Recognition of a cupin protein by a nanobody

Target, a mannose-6-phosphate isomerase-like protein of the cupin superfamily from Actinomycetes: MPEESPTVAADSLPEQPTVLVLADVHELVDDSRIPSGARWTLAEPGRQLDANLIHLPAGQRVETHTEPDLDVVLVVVAGGGSVGTPNGEQTLADGNIVWLPHGSTRNITAGDSGLSYLTVHRRRPGLQISKRPGH

Starting binder, a nanobody of 117 residues: QLQLVESGGGLVQAGGSMRLSCAASGFTFIPAMGWHRQAPGKQRELVAKIDSRGTDYDDSVKGRFTISRDNTKNTVYLQMNSLKVEDTAVYYCAADAVYLDGNRAYWGQGTQVTVSS

Predicted starting complex, target first:
Amino acid sequence: MPEESPTVAADSLPEQPTVLVLADVHELVDDSRIPSGARWTLAEPGRQLDANLIHLPAGQRVETHTEPDLDVVLVVVAGGGSVGTPNGEQTLADGNIVWLPHGSTRNITAGDSGLSYLTVHRRRPGLQISKRPGH
Amino acid sequence: QLQLVESGGGLVQAGGSMRLSCAASGFTFIPAMGWHRQAPGKQRELVAKIDSRGTDYDDSVKGRFTISRDNTKNTVYLQMNSLKVEDTAVYYCAADAVYLDGNRAYWGQGTQVTVSS
């Protein structure tokens, strides 16, 4: 039977969550060990957000699809390309901040120099092992 | 097209072993894969998970099931040993995949595992 800890001495201040520097996007962009896909992924336990640093080599596409649930902020950190929607195509360049709202239909194409970008969105419940109550 | 395809299910006697496979195709990167199961009249439960930090298991299968992954083939396996009648279920492959503009959860169609006493 887990008993909640009793009152404790002055050192019982709540544990502070840890602030971490997790990565440097410039180093990730330069890291060719992963030639396509996610070069960095936010993996902190208990996180409320997901984030990924993605690299697409020249001409690679994110095929047209619709995301019904997640609003995504996409920040171009290197290279360029385009984002396509049913209403047209917009050029992506280094430093652009892109809004991909839930319900939007889009594709992404890397340009001749490739395209690297950071995505940030709320965490969707992923794979979770169910915890059964203790006996 | 993005697909998860399970194979390897069937009928097995209690105490026996079975290995399930799940091949993932069309994905750029899959940080985590796992296996759910759903027995008749029960809720679906995740029984095994593998990601870059290692493996995790539901208590009901720990020590009997082993999840493993071949990253060169994007294939995940579930080795099931010392099978019990209560392990009877449809087993679904699952992936928590980085899709290129956000993370997504993906599921296979399932494979039946039946453990006879």
């Amino acid at each position: 039977m887990p008993e909640e800890s009793p009152t404790v001495a002055a050192d019982s201040l709540p544990e502070q969550p840890t602030v971490l520097v997790l990565a440097d996007v410039h180093e990730l962009v330069d890291d060719s060990r992963i030639p396509s896909g996610a070069r960095w992924t936010l993996a902190e336990p208990g996180r409320q957000l997901d984030a990924n640093l993605i690299h697409l080599p020249a001409g690679q596409r994110v095929e047209t699809h619709t995301e019904p649930d997640l609003d995504v902020v996409l920040v171009v950190v290197a290279g360029g390309g385009s984002v396509g929607t049913p209403n047209g195509e917009q050029t992506l360049a280094d430093g652009n901040i892109v809004w991909l709202p839930h319900g939007s239909t889009r594709n992404i194409t890397a340009g001749d120099s490739g395209l690297s970008y950071l995505t940030v969105h709320r965490r969707r419940p992923g794979l979770q092992i169910s915890k059964r109550p203790g006996h | 097209q993005l697909q998860l395809v399970e194979s390897g299910g069937g009928l097995v006697q209690a105490g026996g072993s079975m290995r399930l496979s799940c091949a993932a195709s069309g994905f750029t990167f899959i940080p985590a894969m796992g296996w759910h199961r759903q027995a008749p009249g029960k809720q679906r439960e995740l029984v095994a998970k593998i990601d870059s930090r290692g493996t995790d298991y539901d208590d009901s299968v720990k020590g009997r099931f082993t999840i493993s992954r071949d990253n060169t083939k994007n294939t995940v396996y579930l080795q099931m040993n010392s099978l019990k009648v209560e392990d009877t279920a449809v087993y679904y492959c699952a992936a928590d995949a980085v899709y290129l503009d956000g993370n997504r959860a993906y599921w296979g169609q399932g494979t039946q595992v039946t453990v006879s006493s």

The site comprised target strands bearing Asp50, Asn52, Val62, His65, Glu67, Arg106 and His121, together with nearby loops, notably Arg124 to Arg132. The binder's CDR3 loop lay against the strands, while its framework and CDR2 met the stretch from target Leu127 onward. Residues are numbered sequentially along each chain, not by an antibody scheme.

All structures and changes in binding were computed, not measured. In each round, swaps were made in the template, the best design so far.

Round 1. The binder's swaps were Val98 to Tyr, Tyr99 to Phe and Asn103 to Ser. On the target, Val98 had touched Asn52, Tyr99 had touched Val62 and His65, and Asn103 had hydrogen-bonded to Asp50 and Asn52. The swaps were predicted to leave a weaker binder, and were dropped. The variant could not be placed reliably on the target, so contacts offered no explanation.

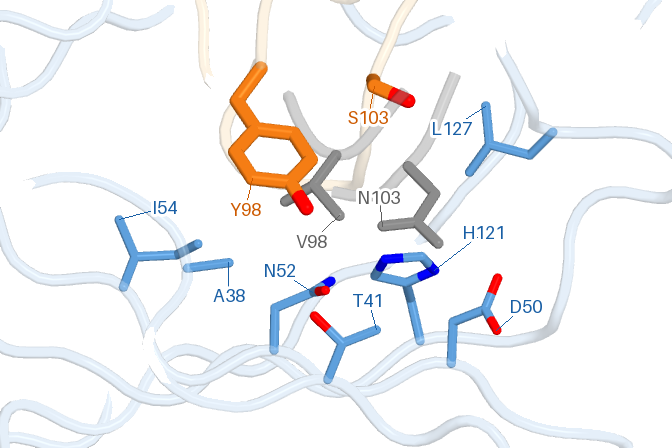
Asn103 to Ser and Val98 to Tyr near target Asp50, Asn52 and His121, with old side chains gray, new ones orange and target residues blue. The close-ups each come from a single predicted structure, whose polar contacts are dashed; the discussion ignores those that don't recur across predictions.

Round 2. Arg53 to Gly and Arg104 to His accompanied Val98 to Tyr. Arg53 had grazed target Pro45, Val98 had touched target Asn52, and Arg104 had formed a salt bridge with target Glu67. The prediction was that this variant might well bind less avidly, so the template stood. Its position was uncertain, and no single swap could be blamed.

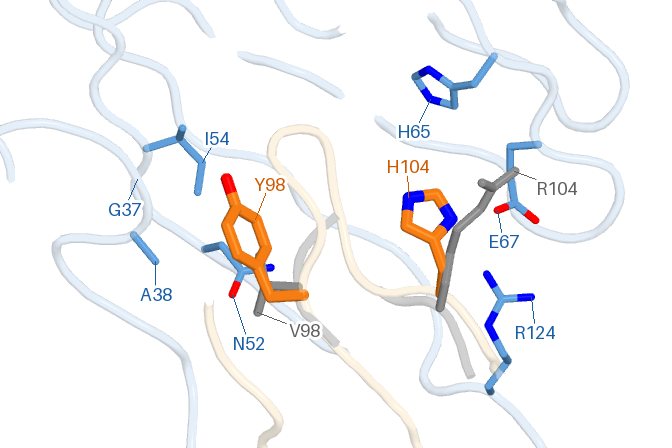
Val98 to Tyr and Arg104 to His, with target Asn52, Glu67 and Arg124.

Round 3. Met33 to Asp and Lys49 to Thr altered residues at the fringe of target Leu127, while Asn103 to His replaced the partner of target Asp50 and Asn52. In the model, the binder appeared to bind less tightly, and the swaps were discarded. No dependable structure emerged to show why.

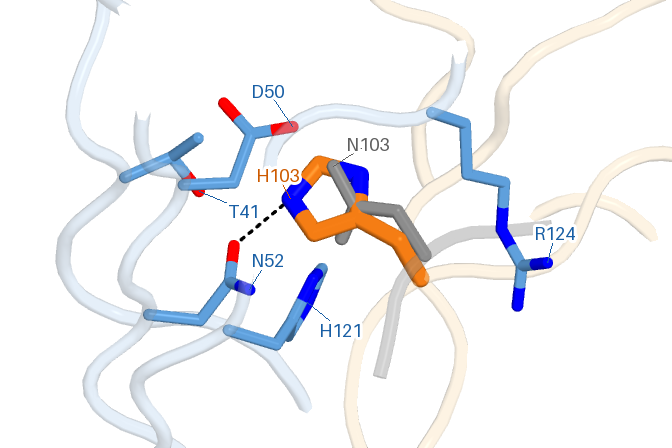
Asn103 to His, with target Asp50, Asn52 and His121.

Round 4. Arg104 to His was made alone, at the salt bridge to target Glu67. Once it was made, the binder was expected to grip more loosely than the template, which was retained. The new contacts were unresolved, but histidine, short and mostly neutral, probably gave up the ion pair without supplying another.

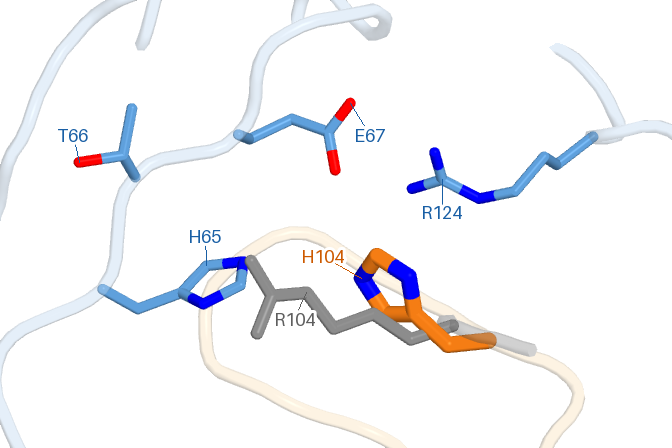
Arg104 to His, with target Glu67 and Arg124.

Round 5. Thr28 to Ile, Gly102 to Val and Ala105 to Val enlarged residues that had only brushed the target, at Ser36 and Gly37, at His121, and at Arg124, respectively. The variant was predicted to bind more strongly and became the template. Ile28 now lay against target Gly37, Ala38 and Ile54, Val102 against target Glu67, Leu70 and His121, and Val105 against target Gly126 and Leu127. The binder shifted, its Lys49 gaining a hydrogen bond to the target Leu127 backbone and its Asn103 losing one to target Asp50. Together, the branched side chains probably filled loosely packed space.

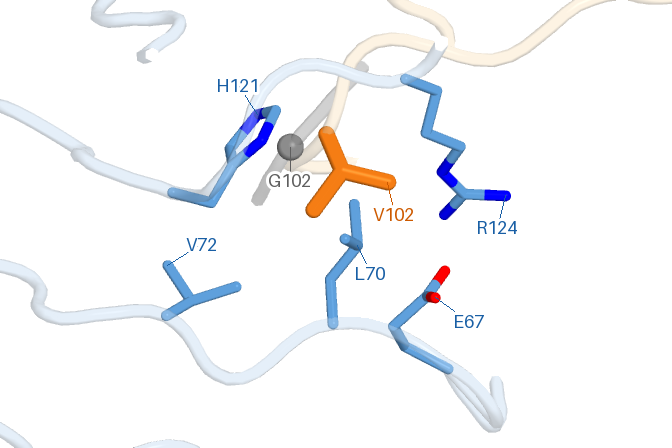
Gly102 to Val, with target Glu67, Leu70 and His121.

Round 6. Asp101 to Thr, Val102 to Trp and Arg104 to Leu were combined. Asp101 and Arg104 had formed salt bridges with target Arg106 and Glu67, flanking Val102 against target Leu70 and His121. The variant showed far poorer predicted binding and was dropped. It had no trustworthy placement, though removing both ion pairs while inserting a large ring may have disrupted the fit of CDR3.

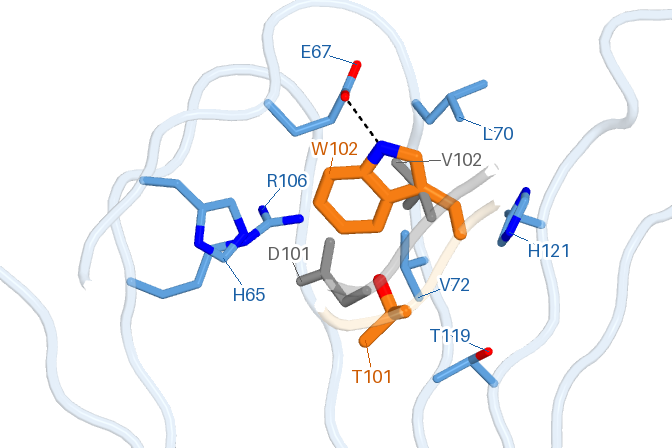
Asp101 to Thr and Val102 to Trp, with target His65, Leu70, Arg106 and His121.

Round 7. The binder received Ile28 to Leu, Tyr99 to Leu and Leu100 to Ile. On the target, Ile28 had touched Gly37, Ala38 and Ile54, Tyr99 had hydrogen-bonded to Glu63, and binder Leu100 had covered Val62, Glu63 and His65. The swaps were predicted to leave about as good a binder, and the template stayed. Leu28 kept most of the packing and Leu99 lost the hydrogen bond, while Ile100 reached target Ile108 and made a backbone hydrogen bond to target Tyr117. Gains and losses plausibly cancelled.

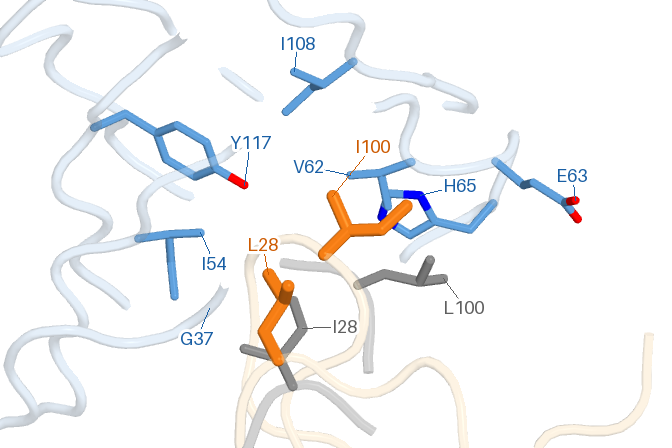
Binder Leu100 to Ile and Ile28 to Leu, with target Gly37, Ile54, Val62 and Ile108.

Round 8. Gly34 to Tyr placed a ring where the binder had scarcely reached target Leu127. The model suggested that the variant might well bind less avidly, and it was not kept. Tyr34 pressed against that leucine and hydrogen-bonded to its backbone, but binder Lys49 and Asp96 lost their hold on it. The ring seemingly displaced contacts worth more than those it brought.

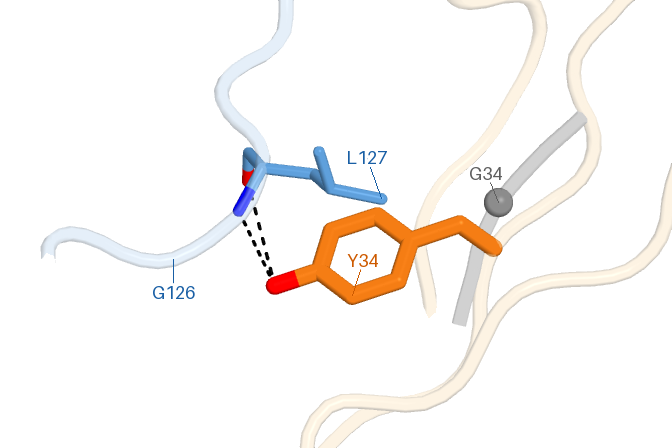
Gly34 to Tyr, with target Gly126 and Leu127.

Round 9. Ala32 to Leu and Gly34 to Ser, both bordering target Leu127, came with Asp101 to Ser. Asp101 had hydrogen-bonded to target His65 and paired with target Arg106. The modelled binder appeared to bind less tightly, leaving the template in place. Ser101 hydrogen-bonded to both partners, and Leu32 met target Leu127, from which binder Leu46 and Lys49 disengaged. Disturbance around that leucine was a possible cause, although no swap was isolated.

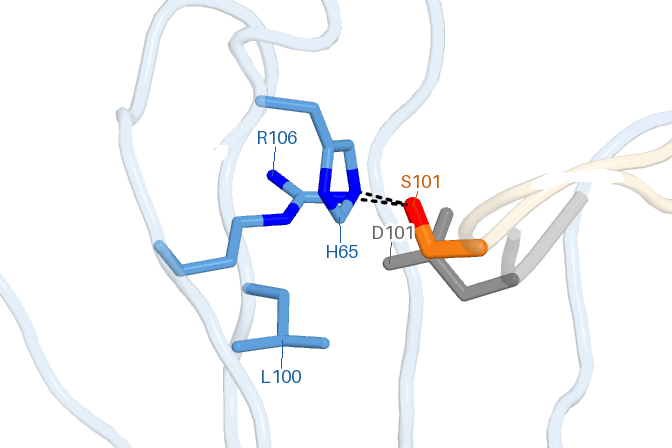
Asp101 to Ser, with target His65 and Arg106.

Round 10. Asp101 to Leu, made alone, replaced the same partner of target His65 and Arg106. With this swap made, the binder was expected to grip more tightly than the template, and it took over that role. Leu101 nestled among target Val62, His65, Arg106, Ile108 and Tyr117. Despite the arginine, this pocket offered considerable nonpolar surface, and covering it probably outweighed a salt bridge that required stripping water from a carboxylate.

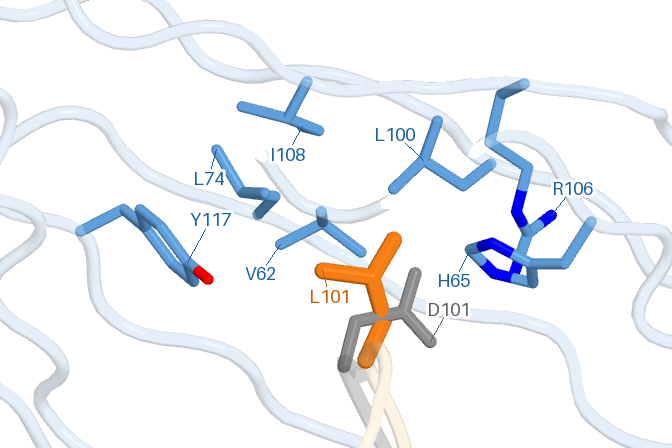
Asp101 to Leu, with target Val62, His65, Arg106, Ile108 and Tyr117.

Round 11. Pro31 to Phe was paired with Arg104 to Asp. Pro31 had made no consistent contact, and Arg104, no longer paired with target Glu67, had sat near the like charge of target Arg124. Computed binding was stronger than the template's, and both swaps were carried forward. Phe31 rested on target Thr41, Asp104 formed a salt bridge with target Arg124, and binder Asn103 regained its bond to target Asp50. Turning repulsion into attraction likely helped, but its share could not be separated from the ring's.

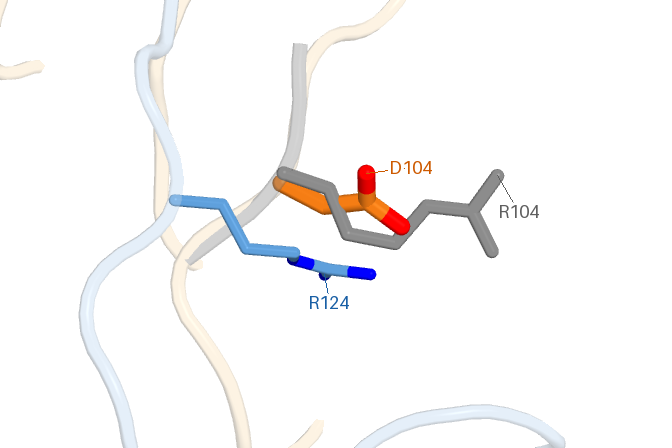
Arg104 to Asp, with target Arg124.

Round 12. The swaps were Gly34 to Trp, Tyr99 to Arg and Asn103 to Leu. Gly34 had skirted target Leu127, while hydrogen bonds had linked Tyr99 to target Glu63 and Asn103 to target Asp50 and Asn52. The variant showed poorer computed binding and was set aside. The binder shifted, Trp34 made little contact, and Arg99 formed a salt bridge with target Glu63. Leu103 could not reproduce the amide's hydrogen bonds, which may have contributed to the loss.

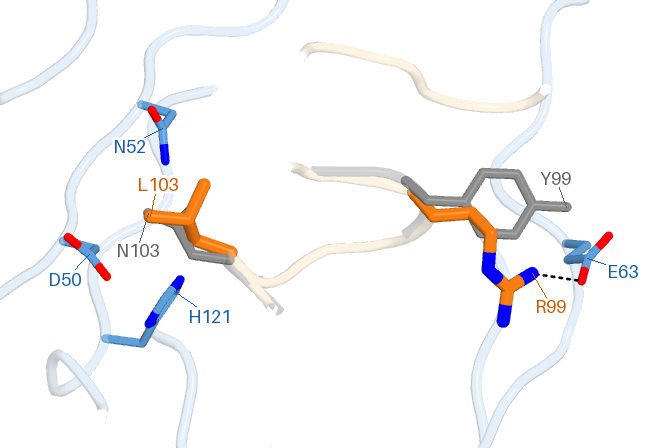
Asn103 to Leu and Tyr99 to Arg, with target Asp50, Asn52 and Glu63.

Round 13. Ala32 to Val enlarged a residue in glancing contact with target Leu127. Swapping in valine was predicted to weaken binding, so alanine stayed. Val32 settled against the leucine while binder Lys49 lost its packing there, suggesting competition for the same surface.

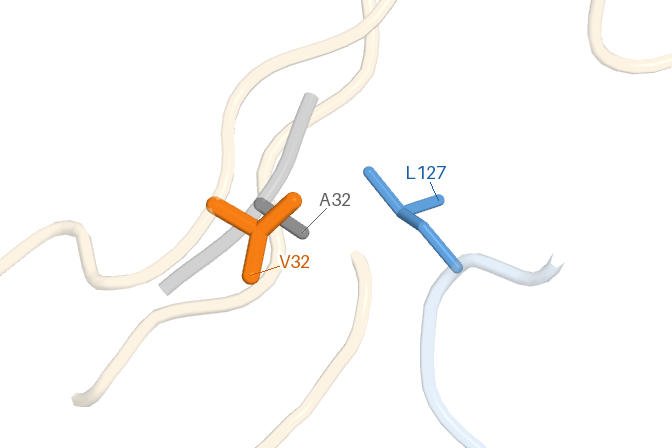
Ala32 to Val, with target Leu127.

Round 14. Asp58 to Tyr changed a residue that had lightly touched target Ile129 and Ser130. By prediction, the variant might well bind much as before, and the template was unchanged. Tyr58 lay more fully against both residues, but this contact, perhaps too exposed, brought no evident benefit.

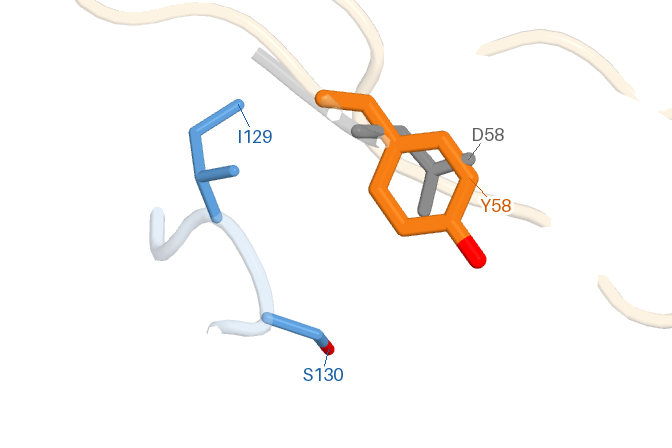
Asp58 to Tyr, with target Ile129 and Ser130.

Round 15. Ala94 to Leu joined Asn103 to Ser. Ala94 had grazed target Leu127, and Asn103 had hydrogen-bonded to target Asp50 and Asn52. In the model, the binder appeared to bind far less tightly, and neither swap was kept. Leu94 contacted target Leu127, Ser103 retained the bond to target Asn52 but not to Asp50, and binder Tyr99 left target Glu63. A thinner hydrogen-bond network, crowding at the leucine, or both could have been responsible.

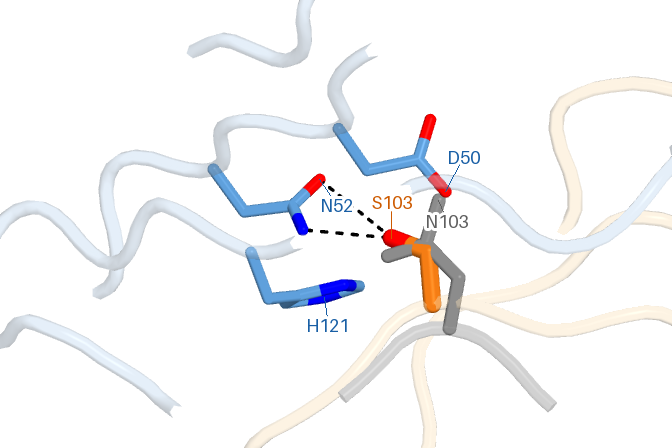
Asn103 to Ser, with target Asp50, Asn52 and His121.

The template from round 11 ranked highest, with predicted binding far better than the starting binder's. It carried Thr28 to Ile, Pro31 to Phe, Asp101 to Leu, Gly102 to Val, Arg104 to Asp and Ala105 to Val.

Its sequence: QLQLVESGGGLVQAGGSMRLSCAASGFIFIFAMGWHRQAPGKQRELVAKIDSRGTDYDDSVKGRFTISRDNTKNTVYLQMNSLKVEDTAVYYCAADAVYLLVNDVYWGQGTQVTVSS

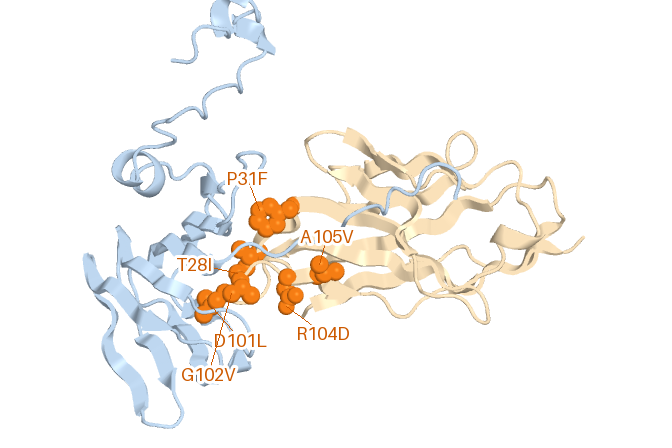
The final complex, with the target pale blue, the binder pale orange and side chains that differ from the start as orange spheres.

The predictions favored an interface carried by CDR3, with leucine at binder position 101 in the pocket around target Val62, Ile108 and Tyr117. Support for Ile28, Val102 and Val105 as nonpolar packing residues was collective, as was that for Phe31 with Asp104, the acid facing target Arg124. Asparagine at 103 suited target Asp50 and Asn52, and every variant replacing it ranked lower, though each carried other swaps. Binder positions 58, 99 and 100 seemed more tolerant. The predictions disfavored added bulk at binder positions 32 and 34, and possibly 94, where small residues left Leu46, Lys49 and Asp96 free to hold target Leu127.